# Substitutions at the interface of a minibinder with an HxlR-family regulator

The target was a bacterial DNA-binding transcriptional regulator of the HxlR family. Its site was a mostly helical surface, addressed here by a 67-residue minibinder.

Target sequence: MAERKENSTNSVNRKCIVESNDLSYAIDMVGGRWKLLILVNLEKKKLRFNEIRKAMSSITERMLTLQLRELEADGLISRTVYAEVPPRVEYELTEISTELIPIWKKLCAWGARHRKARA

Starting binder sequence: MSAEEEREEQLEMAFSVFRSYRRRNGGVNPEVYEKAREVFRIIRNSEDPEELEEVFDEFEEFLERAQ

Predicted starting complex, target first:
Amino acid sequence: MAERKENSTNSVNRKCIVESNDLSYAIDMVGGRWKLLILVNLEKKKLRFNEIRKAMSSITERMLTLQLRELEADGLISRTVYAEVPPRVEYELTEISTELIPIWKKLCAWGARHRKARA
Amino acid sequence: MSAEEEREEQLEMAFSVFRSYRRRNGGVNPEVYEKAREVFRIIRNSEDPEELEEVFDEFEEFLERAQ
């Protein structure tokens, strides 16, 4: 405890807390089994519900409905309803969520390396 | 879908809505905390599919009104 007691200890603790809060926030936004995978499937073009469902065969309709609703509420996807009969609904990444694209690509690359290293 | 897979889905859905509520409201008061504890207990222990279906819908509605 020879650091500037109030400086080093408190400053380091405050910085770690702020950085942990931002990482925790990001995890809350895209964490879990499904949300980031849903965003990945929307990288190239907007998709309809059943197109996302087909790309993600293990997700149920009920779970996909919930995840899409939360992603929309958090501003990570946009939902557009086209006035047709029946209405056509499409989902796409928002501008802010396109910033995740290089991030999840690096995460995918890391995951592939770690899986191979442990095989 | 097996009963265990259904329970896991219900738990995952309940966690998702609870995390979203906590984040959007900056925390959880004691009433919401107790409701969440009860909901998770029911999901973990119930063997009744109708109860599992109903408890999540009730939880979601409760959280919506508690905002």

On the target, the hydrophobic M63 and L66 lay among the basic R33, R62 and R69 and the acidic D28, E70 and D74, facing binder helices 1 and 3. All structures, and the effect of every substitution, were computed rather than measured. Each mutant was made from the best design so far, and only improvements were carried forward.

## Helix 1 against target T60, M63 and L66

With E to L at position 12, the binder was predicted to underperform the starting design. Binder E12 had formed a salt bridge with target R33, hydrogen-bonded to W34 and rested against M63. Leucine could make neither polar interaction and only grazed M63, which probably explained the loss.

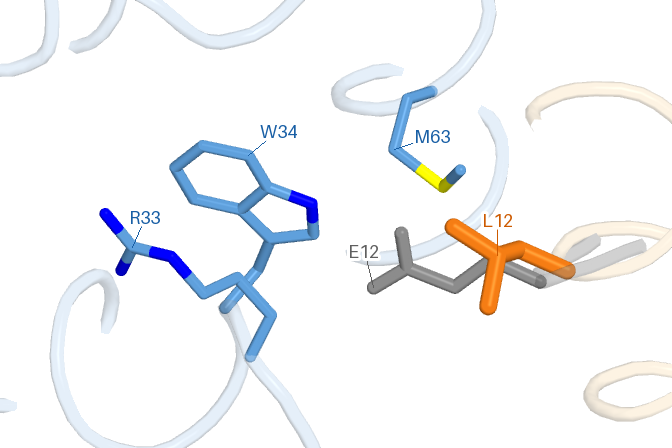
E to L at position 12 beside target R33, W34 and M63, with the old side chain gray, the new one orange and target residues blue. These views use one predicted model apiece and draw its polar contacts as dashes; a bond that most other predictions lack is treated as absent in the text.

The binding prediction for S to T at position 2 with V to A at position 17 was a loss. Position 2, in a loop, made no lasting target contact with either residue. Binder V17 had lain against target L66, whereas alanine only brushed E70. New contacts, including a salt bridge from binder R19 to target D28, did not compensate. Lost hydrophobic packing was the likelier cause, although neither substitution was tested alone.

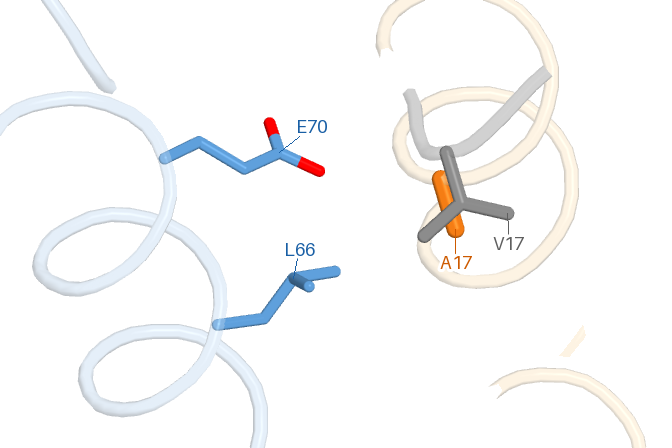
V to A at position 17, with target L66 and E70.

For Q in place of M at position 13, predicted affinity was far lower. Methionine had nestled against target R62, M63 and L66, and the mutant could not be placed reliably on the target. A polar amide presumably suited this largely nonpolar patch poorly.

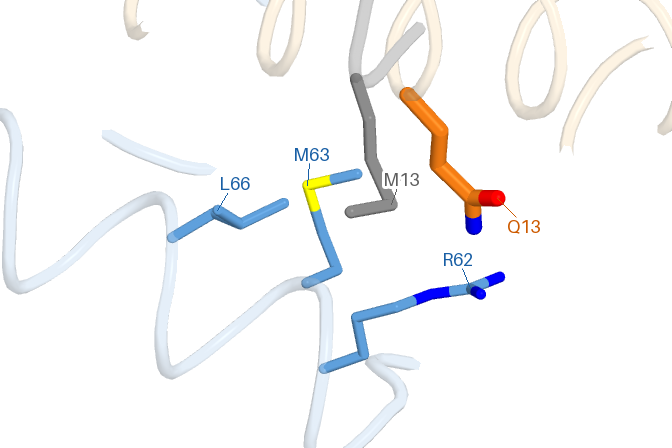
M to Q at position 13, with target R62, M63 and L66.

The expected effect of E to S at position 9 was much weaker binding. Binder E9 had leaned on target T60 and hydrogen-bonded to it, and no dependable complex emerged with serine. Its hydroxyl can form hydrogen bonds, but the side chain may have lacked the necessary reach or charge.

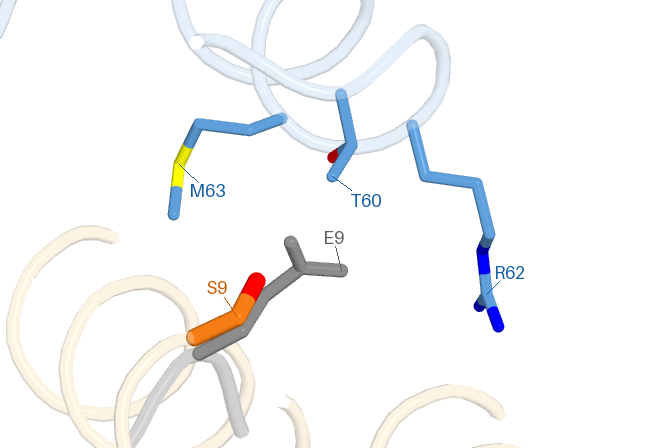
E to S at position 9, with target T60, R62 and M63.

## Around target R62 and the neighbouring loops

With E to D at position 53, the binder was predicted to perform like the starting design, which was retained. Both acidic side chains only skimmed target R62, so shortening this helix 3 residue apparently changed little.

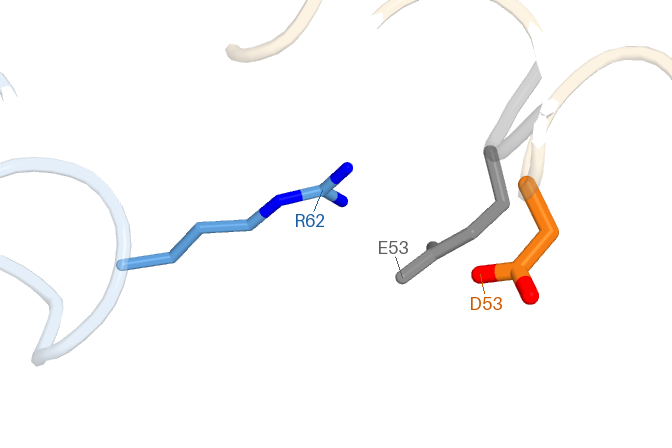
E to D at position 53, with target R62.

The binding prediction for Q to N at position 10 was a gain, and this mutant became the best design so far. Glutamine had made marginal contact with target R62, whereas asparagine hydrogen-bonded to it. Binder E9 also gained a salt bridge to R62, suggesting that the shorter amide helped position the arginine for both partners.

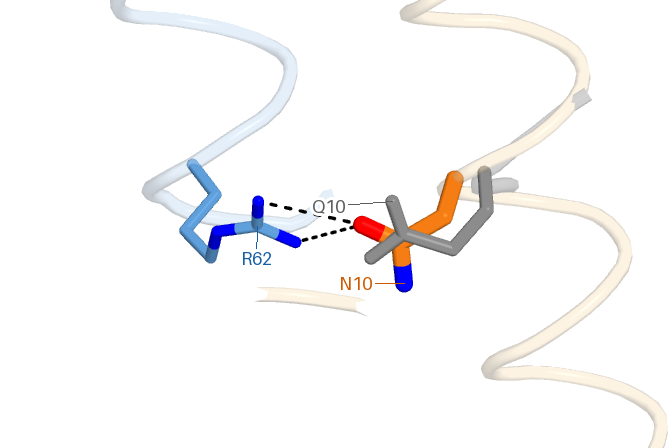
Q to N at position 10, with target R62.

For E to Q at position 9 with E to F at position 12, predicted affinity was far lower, and no reliable binding mode was found. The pair removed the charges that had engaged target R62 and R33, along with the hydrogen-bond acceptor for W34. The contribution of each substitution could not be separated.

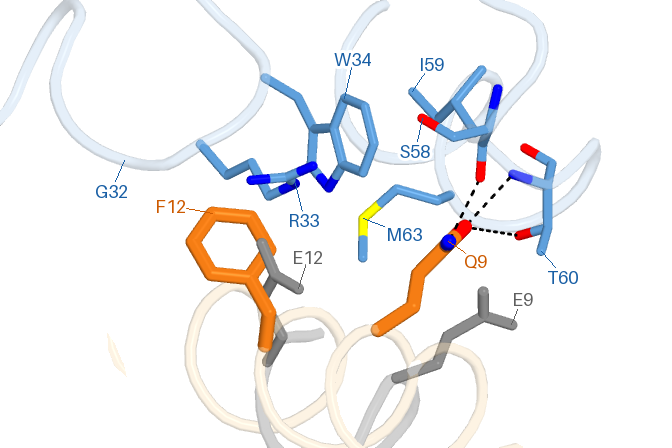
E to Q at position 9 and E to F at position 12, with target residues including R33, W34, T60 and M63.

## Helix 3 against target L66 and R69

With E to Y at position 60, the binder was predicted to outperform the best design so far, and Y60 was carried forward alongside N10. A salt bridge to target R69 gave way to contact between the aromatic ring and L66. Covering more of this leucine, already met by binder M13, V17 and F56, was plausibly worth more than the ion pair.

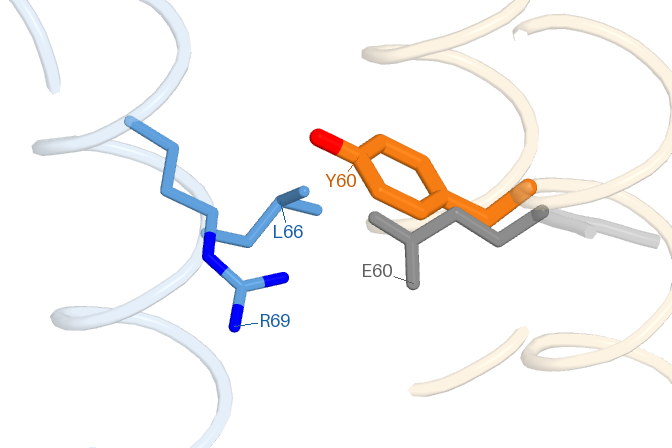
E to Y at position 60, with target L66 and R69.

The binding prediction for Y to K at position 60 was a loss. Lysine gave up the contact with target L66 and brought a positive charge close to R69, while binder D57 lost its salt bridge to target R62. Reduced packing and charge repulsion probably both contributed.

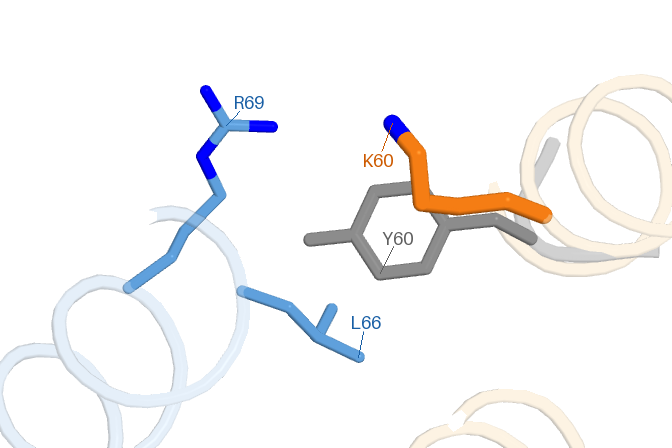
Y to K at position 60, with target L66 and R69.

## Along helix 1, from target D28 to T60

For R to K at position 19, predicted affinity was similar, and arginine was retained. In the best design so far, binder R19 lay against target D28 and formed a salt bridge with it. Lysine made no persistent contact, and a hydrogen bond from binder S16 to target Q67 also disappeared. Both interactions therefore seemed dispensable in this setting.

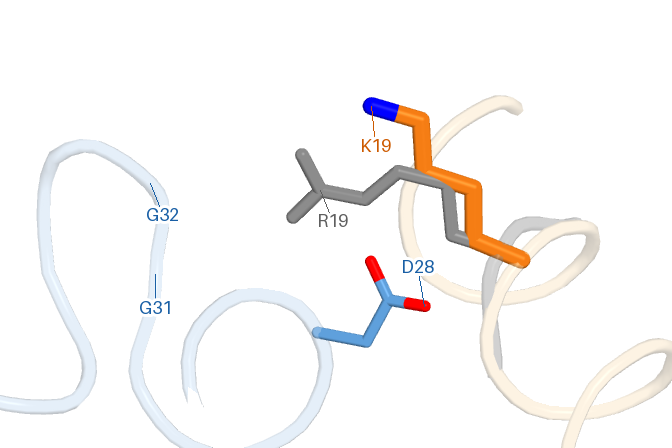
R to K at position 19, with target D28, G31 and G32.

The expected effect of V to P at position 17 was much weaker binding. Proline still touched target L66, but binder E12 lost its bonds to target R33 and W34, and binder F56 left L66. Proline lacks the backbone amide hydrogen that a helix relies on, so distortion of helix 1 could explain these distant losses.

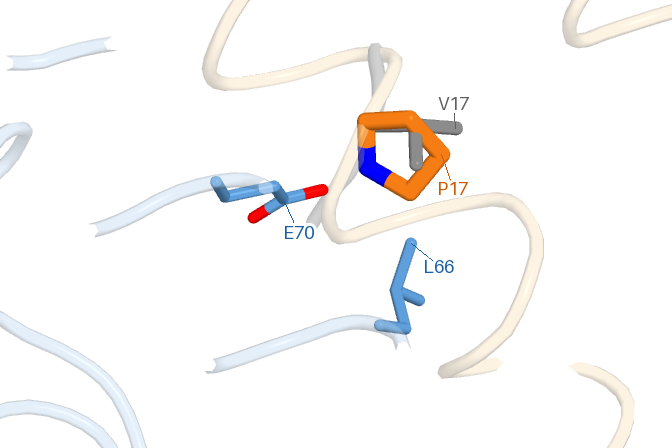
V to P at position 17, with target L66 and E70.

With M to A at position 13, the binder was predicted to fall far short of the best design so far, and its placement became uncertain. A methyl group was presumably too small to span target R62, M63 and L66. Together with the glutamine mutant, this suggested that the position needed both bulk and nonpolar character.

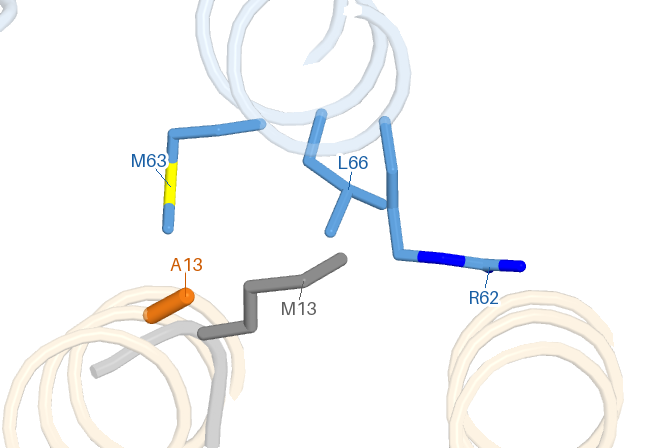
M to A at position 13, with target R62, M63 and L66.

The binding prediction for E to R at position 9 was a large loss, with no trustworthy bound arrangement. Glutamate had bonded to target T60 and R62, whereas arginine would put like charges together. Serine had also fared badly here, so losing the carboxylate may have mattered regardless of any repulsion.

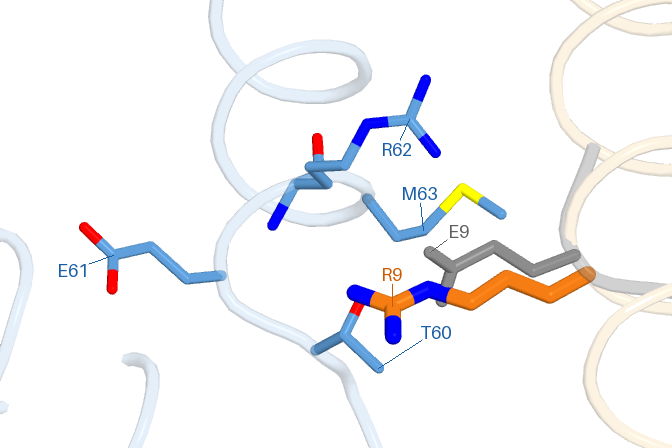
E to R at position 9, overlaid on the earlier design's pose, with target T60, E61, R62 and M63.

## Across the two binding helices

For S to G at position 20 with E to H at position 53, predicted affinity was higher, and both substitutions were carried forward. Glycine gave up serine's hydrogen bond to target E70, while histidine rested against target R62, as glutamate by then did. Binder R24 gained a salt bridge to E70 and contact with target A73, whereas binder S16 lost its bond to E70 and binder D57 its bridge to R62. Removing the serine side chain may have opened E70 to R24, but neither substitution could be credited alone.

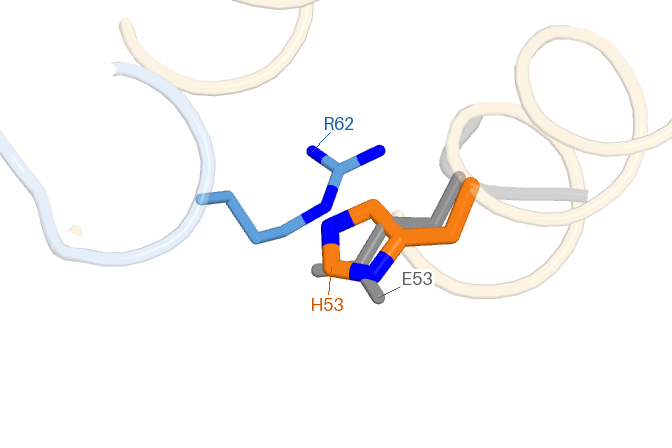
E to H at position 53, with target R62.

The expected effect of E to R at position 12 with S to R at position 16 was much weaker binding. No convincing complex was obtained. Binder E12 had paired with target R33, and binder S16 had hydrogen-bonded to target Q67. Two long cations could have caused repulsion near R33, crowding, or both.

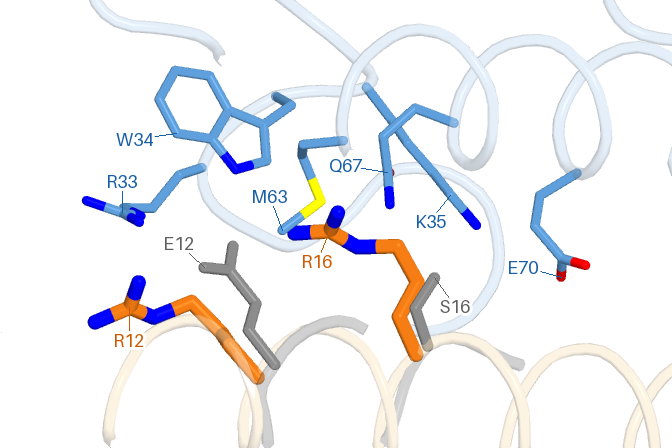
E to R at position 12 and S to R at position 16, overlaid on the earlier design's pose, with target residues including R33, W34, Q67 and E70.

With F to K at position 56, the binder was predicted to underperform the best design so far by a wide margin, and its position on the target was unresolved. Phenylalanine had covered target L66. Lysine probably removed that cover while adding positive charge near target R62.

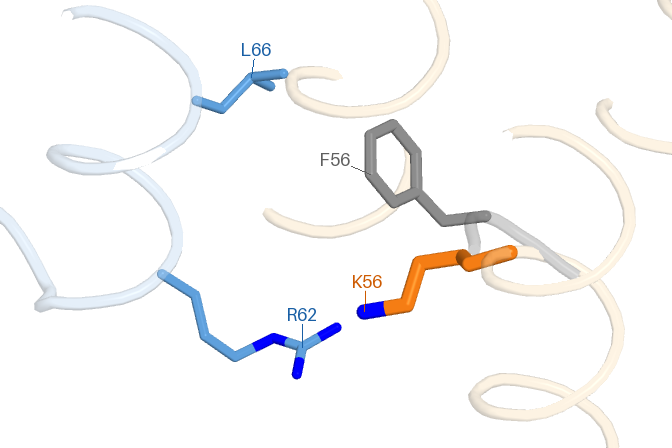
F to K at position 56, with target R62 and L66.

## Toward target D28, E70 and D74

The binding prediction for E to Q at position 12 with R to M at position 23 was a loss. Glutamine kept only glancing contact with target W34 and M63, and the bridge to R33 was gone. Methionine preserved arginine's packing against target Y25, D28 and M29 and removed a like charge near K35, but forfeited salt bridges to D28 and D74 and a hydrogen bond to the D28 backbone. Lost polar contacts at either position could have been responsible.

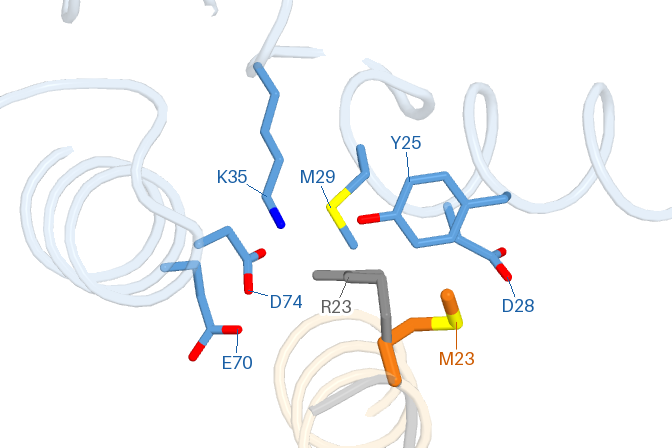
R to M at position 23, with target residues including Y25, D28, M29, K35 and D74.

For R to E at position 24, predicted affinity was far lower. Arginine had bridged target E70 and D74 and touched A73, whereas glutamate placed a negative charge beside D74. Binder R19 and R23 also lost their salt bridges to target D28, suggesting that repulsion unsettled this end of the helix.

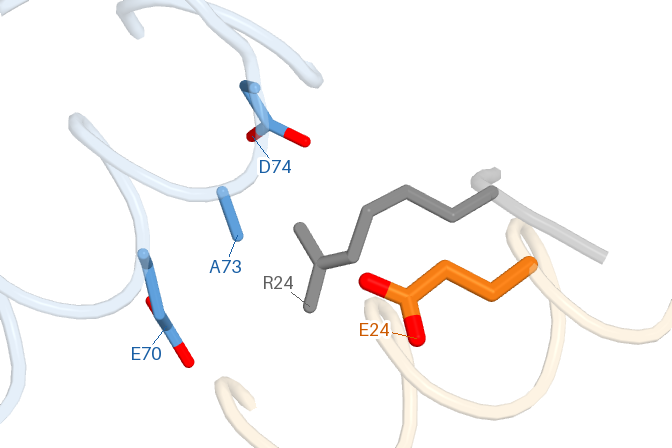
R to E at position 24, with target E70, A73 and D74.

## The assembled interface

The best design overall carried Q to N at position 10, S to G at position 20, E to H at position 53 and E to Y at position 60. It was predicted to bind far better than the starting design, and its interface was modelled with confidence.

Final binder sequence: MSAEEEREENLEMAFSVFRGYRRRNGGVNPEVYEKAREVFRIIRNSEDPEELHEVFDEFYEFLERAQ

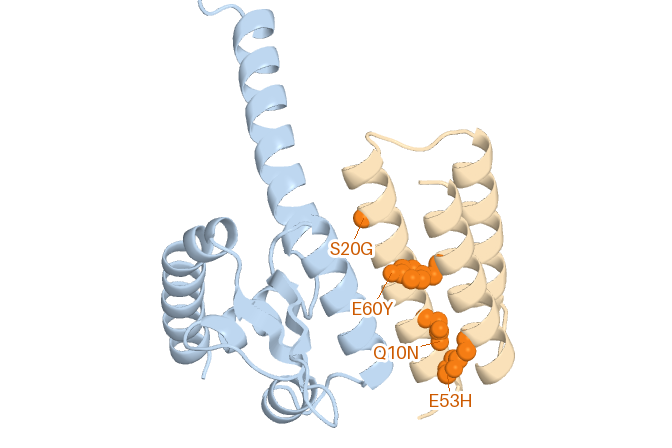
The final complex, with the target pale blue, the binder pale orange and side chains that differ from the start as orange spheres.

The predictions favored a hydrophobic centre over target M63 and L66, built from a long nonpolar side chain at binder position 13, valine at 17 and aromatic rings at 56 and 60. Around it they favored complementary polar groups: glutamates at 9 and 12 for target T60, R33 and W34, asparagine at 10 for target R62, and arginine at 24 for target E70 and D74. Support for binder G20, R23 and H53 came only from paired substitutions, while positions 19 and 53 tolerated conservative changes. The predictions disfavored small or polar residues in the centre, proline within helix 1, removal of either glutamate at 9 or 12, and like charges facing target R62, R69 or D74.